# Side-chain swaps in a minibinder against molybdopterin converting factor subunit 1

A methionine in a loop near the C-terminus marked this binding site, alongside several phenylalanines and a helix bearing an arginine and a glutamate. The target was molybdopterin converting factor subunit 1 from a Gammaproteobacteria bacterium, and the binder was a 93-residue minibinder. All structures and binding effects described here were computed, and none was measured.

Target sequence: MITVLYFASIREHMGRGEDRLEAARDLTTVAALIRHLSETDSSFNELSQSPNPPLISVNQIFAESSSPITDGDEVGFFPPMTGG

Starting binder sequence: SPENQAAARALVDRIAAALRRVDGDTYEVELVGEDDEAALYFLYPRSDPGAPPPEVYLDIPAADEDGDLPPPRAVLGDRQSVIDWIRAGKLDQ

The predicted pose of the binder on its target:
Amino acid sequence: MITVLYFASIREHMGRGEDRLEAARDLTTVAALIRHLSETDSSFNELSQSPNPPLISVNQIFAESSSPITDGDEVGFFPPMTGG
Amino acid sequence: SPENQAAARALVDRIAAALRRVDGDTYEVELVGEDDEAALYFLYPRSDPGAPPPEVYLDIPAADEDGDLPPPRAVLGDRQSVIDWIRAGKLDQ
């Protein structure tokens, strides 16, 4: 299973803090995961189309869309914190 | 809530103390940004103040339906991904 975590205002936008997905041979990067979530969830699709898309973590470490993922990984999405 | 924000700062202080134990440096904790649901901290190493500081983003959840406060959750980066997320013990997992 891959665990998807939604943090802070992303959690509020999604209406939930977590999704769980079966690992698949075509879900090997964060980019592939984002595409899958966008195709299957309209709320997530709205986030991915934003001019300020969510920041990404893999296993609690800041990550990029090109980052690899595997079975058992946690992928987090959280809002940018712009300096005030 | 103030209780959640205090728990988030306490977690960051524990991370800074763990970094000191791992690499021997003292890390100065700076709150960079904060709202009701999240906080961003930088940890400045005293021995190398010009280096990019480790960053700690904290998700600050609301109380659940039972009134319990889930612990804050960290996302962190660099100084060797917070020394490999404190040597994979993931700080009191």
């Amino acid at each position: 299973m891959i665990t998807v975590l939604y943090f802070a205002s992303i959690r509020e936008h999604m209406g939930r803090g977590e999704d769980r997905l079966e690992a698949a041979r075509d879900l090997t990067t964060v980019a592939a995961l984002i595409r899958h979530l966008s195709e299957t969830d309209s709320s997530f699709n709205e986030l991915s189309q934003s001019p300020n898309p969510p920041l990404i973590s893999v296993n609690q470490i800041f990550a990029e869309s090109s980052s690899p993922i595997t079975d058992g990984d946690e992928v987090g999405f959280f809002p940018p914190m712009t300096g005030g | 809530s103030p209780e959640n924000q205090a728990a988030a700062r306490a977690l960051v202080d524990r991370i800074a103390a763990a970094l000191r134990r791992v690499d021997g440096d003292t890390y100065e904790v700076e709150l960079v940004g904060e709202d009701d649901e999240a906080a961003l901290y930088f940890l400045y190493p005293r021995s190398d103040p010009g280096a990019p500081p480790p960053e700690v983003y904290l998700d600050i959840p609301a109380a659940d339906e039972d009134g319990d406060l889930p612990p804050p959750r960290a996302v962190l980066g660099d100084r060797q991904s917070v020394i490999d997320w404190i040597r994979a013990g993931k700080l009191d997992q």

In the starting model, strand 4 of the binder formed backbone hydrogen bonds with target Q60 and F62. Strand 3 met target phenylalanines and R11, while strand 2 rested against target M81. Each candidate carried one or two swaps in the binder and was compared with the current lead, initially the starting design.

## 1. L to I at position 40

Swapping L to I at position 40 was predicted to leave binding about unchanged. Both side chains lay against target M81 from strand 2, suggesting that this nonpolar contact tolerated a change in branching. The lead kept leucine.

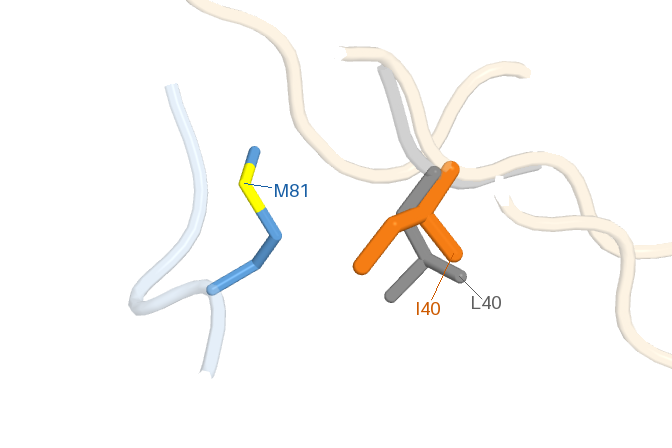
L to I at position 40 beside target M81, with the old side chain gray, the new one orange and the target blue. Each close-up shows one of several predicted models, with close polar atoms joined by dashes; the text follows the consensus of the predictions, so the two can differ.

## 2. Y to T at position 57 and W to A at position 85

Together, Y to T at position 57 and W to A at position 85 were predicted to weaken binding greatly. Binder Y57, in strand 3, had covered target F62, F78 and M81, while the loop residue W85 had leaned on target Q60 and hydrogen-bonded to it. The candidate could not be placed reliably. Losing two large rings plausibly removed too much contact surface, though their shares could not be separated.

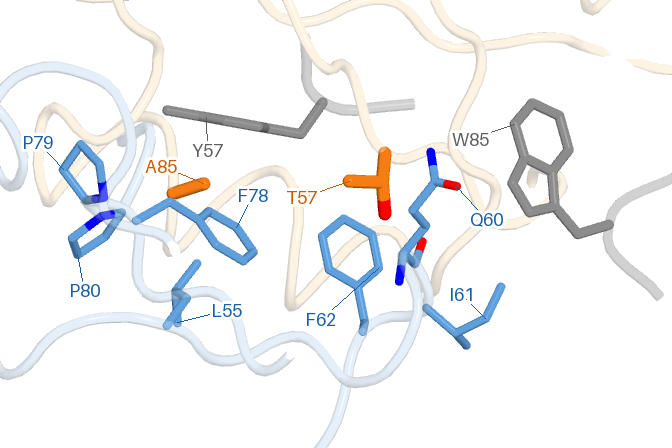
Y to T at position 57 and W to A at position 85, overlaid on the lead's pose near target Q60, I61, F62 and F78.

## 3. E to P at position 34

E to P at position 34 was expected to hurt binding. The glutamate in strand 1 had only grazed target M81, and proline made no lasting contact. Elsewhere, binder R73 lost its packing against target Q60 and its salt bridge to target E74. Proline lacks a backbone amide hydrogen and may have distorted the sheet.

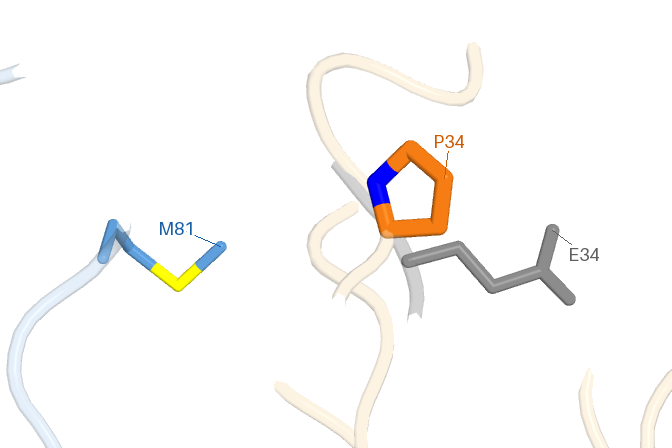
E to P at position 34, with target M81.

## 4. A to I at position 38 and W to Y at position 85

A large loss of binding was predicted for A to I at position 38 with W to Y at position 85. Binder A38, in strand 2, had sat against target M81, and binder W85 against target Q60. No dependable pose emerged. Isoleucine may have crowded the methionine, or tyrosine may have been a poor substitute for the larger indole ring.

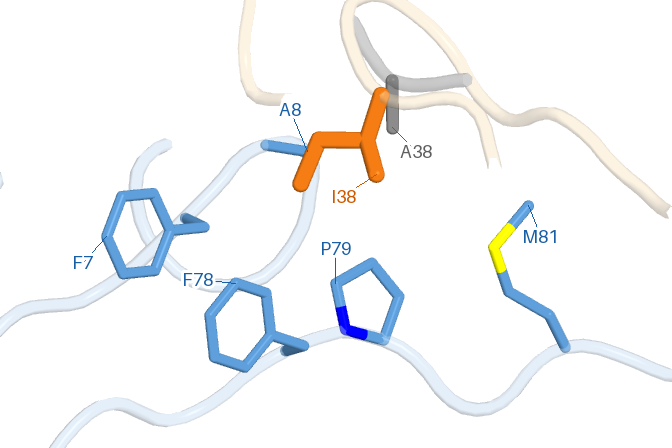
A to I at position 38, with target F7, A8, F78, P79 and M81.

## 5. A to K at position 39 and W to N at position 85

Combining A to K at position 39 with W to N at position 85 was expected to hurt binding severely. Binder A39, in strand 2, had made only marginal contact with target M81, and the new binding mode was uncertain. All three replacements of binder W85 fared badly, which suggested that its contact with target Q60 mattered, but each came with a second swap.

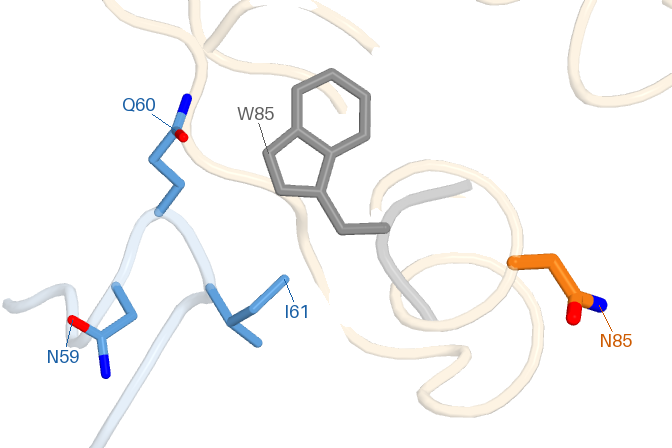
W to N at position 85, overlaid on the lead's pose near target N59, Q60 and I61.

## 6. R to H at position 73 and L to F at position 76

R to H at position 73 and L to F at position 76, both in strand 4, were predicted to weaken binding sharply. Histidine retained the arginine's contacts with target F7 and Q60 but lost target L5 and the salt bridge to target E74, as might happen with a shorter, mostly neutral side chain. Binder F76 preserved the backbone bonds to target Q60 and F62, while binder V75 traded target F7 for I61. Either swap could have disturbed the strand's fit.

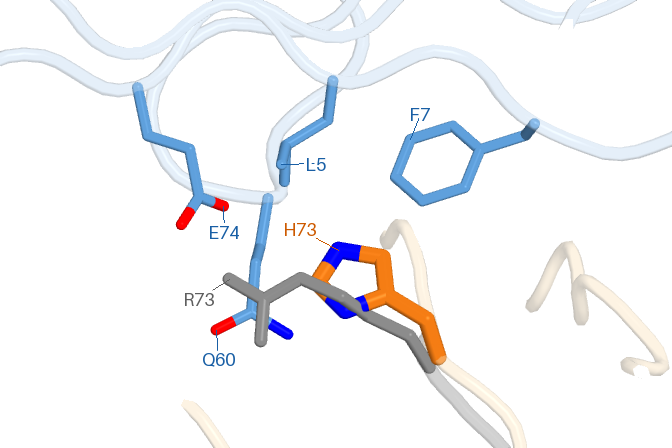
R to H at position 73, with target L5, F7, Q60 and E74.

## 7. G to M at position 77

G to M at position 77 was expected to hurt binding greatly. The glycine in strand 4 had brushed target F62, and the methionine candidate had no well-defined placement. There may have been little room for a side chain, or the backbone may have needed glycine's unusual freedom.

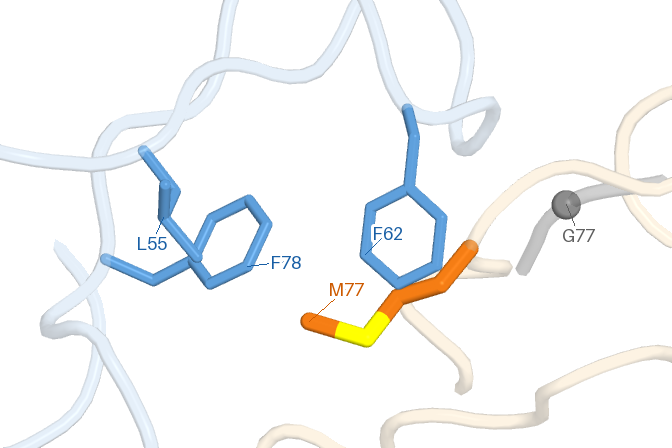
G to M at position 77, overlaid on the lead's pose near target L55, F62 and F78.

## 8. I to V at position 60 and R to A at position 73

Weaker binding was predicted for I to V at position 60 with R to A at position 73. The binder's loop residue I60 had just reached target R11, while binder R73 had contacted target L5, F7, Q60 and E74. Neither smaller replacement held a contact. The arginine's lost packing and salt bridge offered the likelier explanation, although that swap was not tested alone.

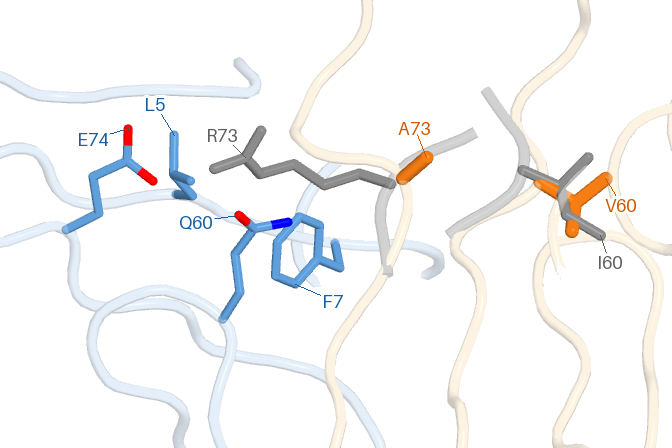
R to A at position 73 and I to V at position 60, with target L5, F7, Q60 and E74.

## 9. Y to M at position 57

Y to M at position 57 was predicted to weaken binding. Methionine still reached target F62, F78 and M81, but binder V75 lost contact with target F7. A flat, rigid ring probably supported the packing in this aromatic patch better than a flexible chain did.

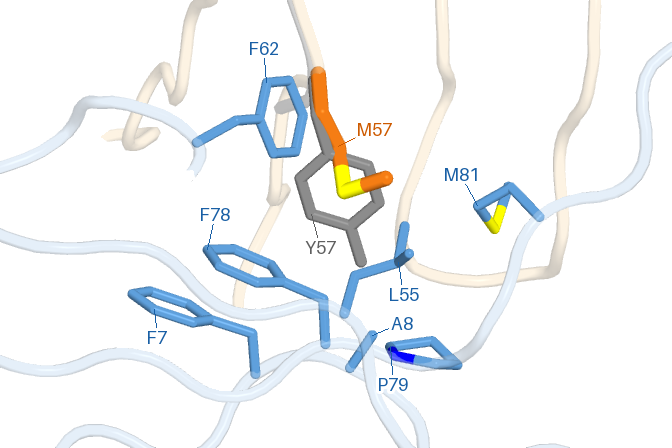
Y to M at position 57, with target F7, F62, F78 and M81.

## 10. A to P at position 62

A to P at position 62 was predicted to strengthen binding, and this candidate became the current lead. Alanine had made no persistent contact from its loop, whereas proline lightly touched target R11. So faint a contact hardly explained the gain. Proline may also have stiffened the loop in a suitable shape.

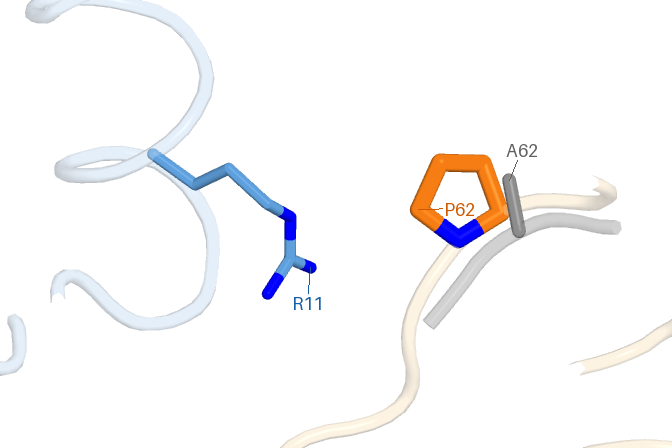
A to P at position 62, with target R11.

## 11. L to A at position 40 and D to E at position 59

L to A at position 40 with D to E at position 59 was expected to hurt binding substantially. Alanine gave up the leucine's contact with target M81 and only skimmed target A8. In strand 3, glutamate kept the aspartate's packing against target F7 and salt bridge to target R11, but lost its hydrogen bond to the backbone of target A8.

The pose also shifted. Binder E37 left target A8, S9 and E12, binder E30 hydrogen-bonded to target T82, and binder D35 paired with target R11. These new contacts apparently could not offset the lost nonpolar packing, the longer acid's altered geometry, or both.

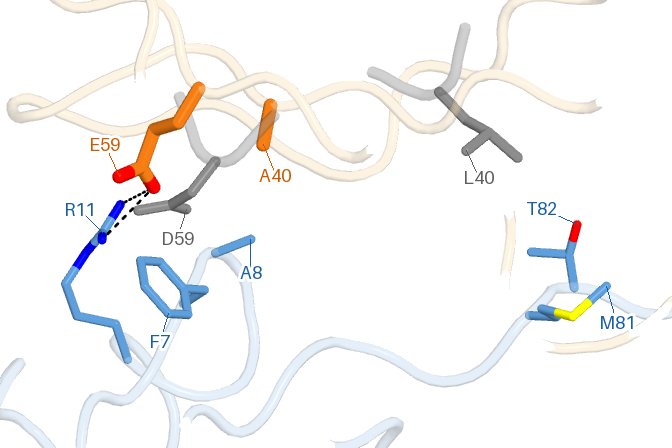
D to E at position 59 and L to A at position 40, with target F7, A8, R11, M81 and T82.

## 12. I to F at position 60

I to F at position 60 was expected to help binding, and it joined P62 in the current lead. The isoleucine's glancing contact with target R11 gave way to a hydrogen bond from the binder's backbone, so the ring may have acted indirectly by positioning the loop. The gain came even though binder R73 lost target L5 and lay near the like-charged target R11, and binder L76 lost a contact with target I61.

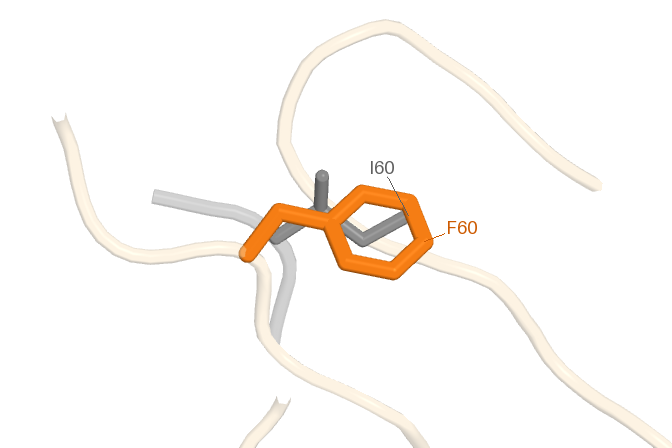
I to F at position 60, with no target residue near enough to be drawn.

## 13. V to Y at position 32 and G to Y at position 77

Much weaker binding was predicted for V to Y at position 32 with G to Y at position 77. Two faint contacts became fuller ones: binder Y32 in strand 1 met target G83, and binder Y77 met target F62. The added contacts did not explain the loss. Given the earlier methionine result, replacing G77 was the more likely cause.

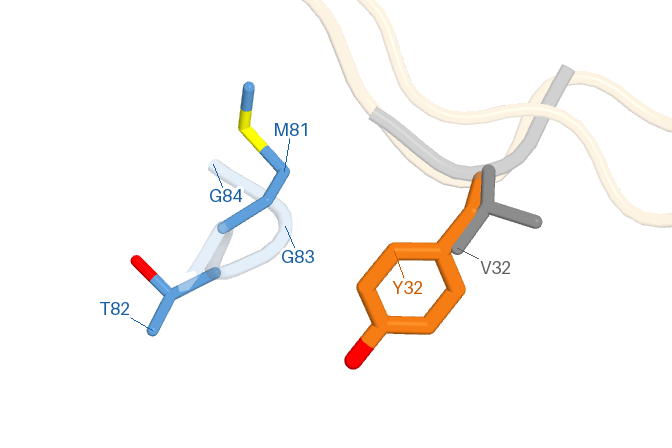
V to Y at position 32, with target M81, T82, G83 and G84.

## 14. L to A at position 40 and D to K at position 59

L to A at position 40 with D to K at position 59 was predicted to weaken binding greatly. The complex could not be modelled with confidence. Lysine put a positive charge where aspartate had paired with target R11 and accepted a hydrogen bond from target A8. Repulsion was plausible, but alanine also removed the leucine that had covered target M81.

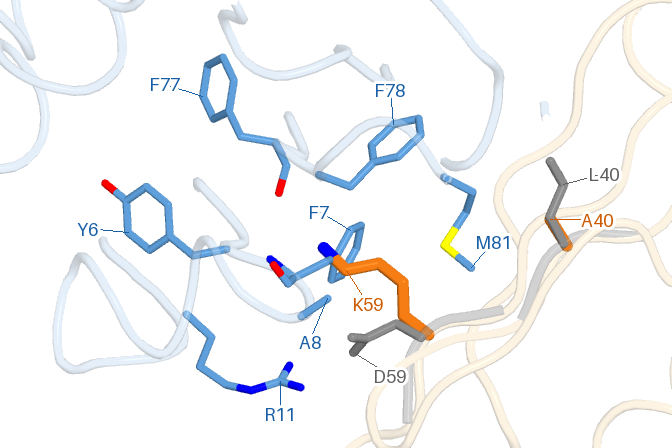
D to K at position 59 and L to A at position 40, overlaid on the lead's pose near target F7, A8, R11 and M81.

## 15. V to Q at position 32

V to Q at position 32 was expected to make little difference and was not retained. The valine's slight contact with target G83 disappeared, while binder L76 gained packing against target Q60. The contact at position 32 therefore appeared dispensable.

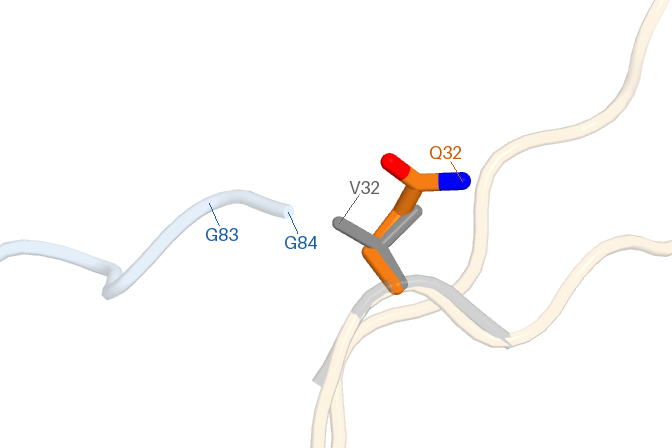
V to Q at position 32, with target G83 and G84.

## 16. L to T at position 76

L to T at position 76 was expected to hurt binding severely. Leucine had paired through its backbone with target Q60 and F62, and threonine yielded no reliable pose. Threonine can form the same backbone bonds, so the leucine side chain may have helped hold strand 4 in place.

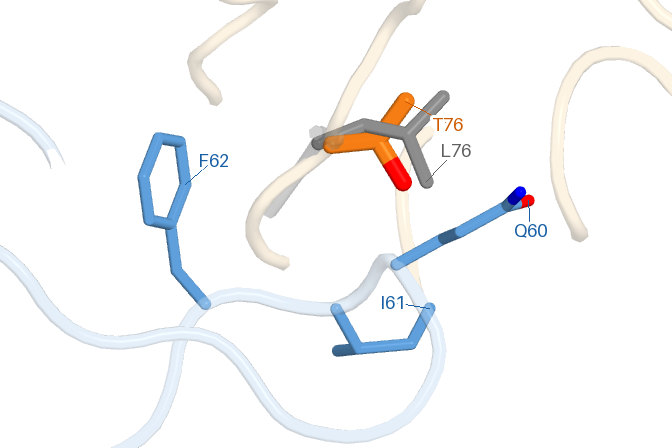
L to T at position 76, with target Q60, I61 and F62.

## 17. E to K at position 37 and Y to F at position 57

E to K at position 37 with Y to F at position 57 was predicted to strengthen binding, and both swaps entered the current lead. The binder's loop residue E37 had lain close to the like-charged target E12. Lysine formed a salt bridge there and still contacted target A8, though the hydrogen bond to the backbone of target S9 was lost.

Binder F57 retained target F78 and M81, left F62, and gained F7 and P79. Both the matched charges and the less polar ring could have contributed, but neither was isolated.

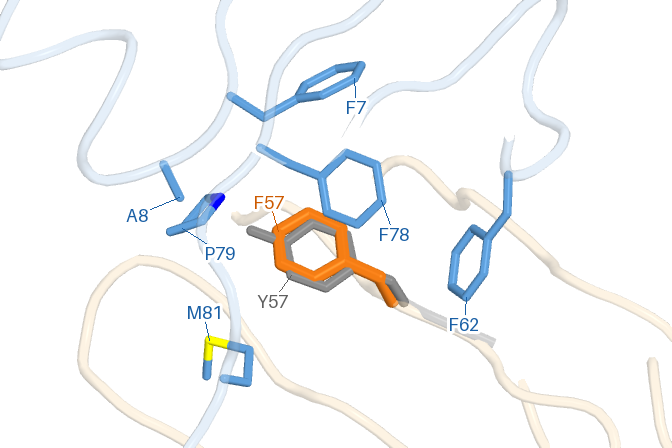
Y to F at position 57, with target F7, F62, F78, P79 and M81.

## 18. D to P at position 35

D to P at position 35 was predicted to weaken binding sharply. Both residues only grazed target M81, so the contacts did not account for the result. As at position 34, proline may have disrupted the binder's strand 1.

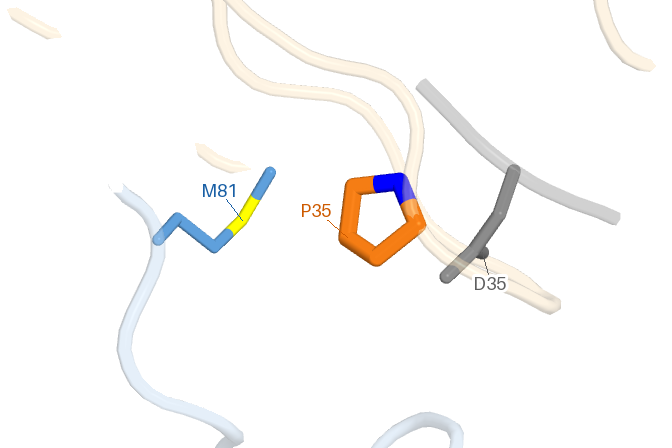
D to P at position 35, with target M81.

## The final design and what the predictions favored

The best design was candidate 17, predicted to bind far more strongly than the start. It carried E to K at position 37, Y to F at position 57, I to F at position 60 and A to P at position 62.

Final binder sequence: SPENQAAARALVDRIAAALRRVDGDTYEVELVGEDDKAALYFLYPRSDPGAPPPEVFLDFPPADEDGDLPPPRAVLGDRQSVIDWIRAGKLDQ

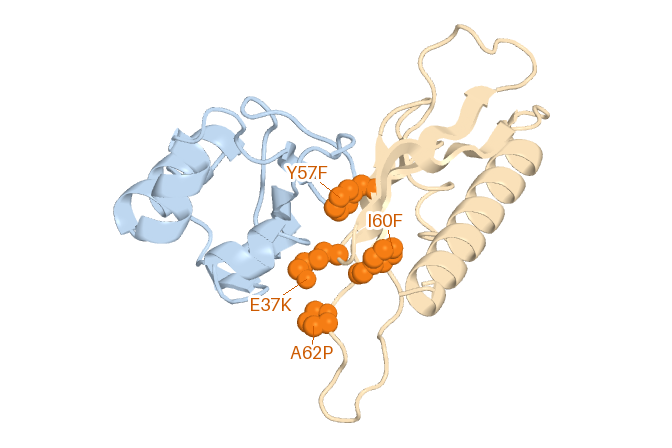
The final complex, with the target pale blue, the binder pale orange and the side chains that differ from the start as orange spheres.

The predictions favored a nonpolar centre beside a paired strand. An aromatic ring at binder position 57 and valine at 75 covered the target's phenylalanines, while alanine at 38 and leucine or isoleucine at 40 met target M81. Binder L76 paired with the backbone of target Q60 and F62, and was best kept together with G77 and, on less direct evidence, W85.

Along the target's helix, the favored binder offered complementary charges: a short acid at 59 for target R11 and the backbone of A8, and lysine at 37 for target E12. Both preferences rested on paired swaps. Binder F60 and P62 each helped as a single swap, probably by shaping the loop beside target R11.

The predictions disfavored proline at binder positions 34 and 35, bulky residues at 77, threonine at 76 and loss of the ring at 57. Candidates that shrank binder L40 or replaced D59, R73 or W85 also fared worse, always alongside another swap.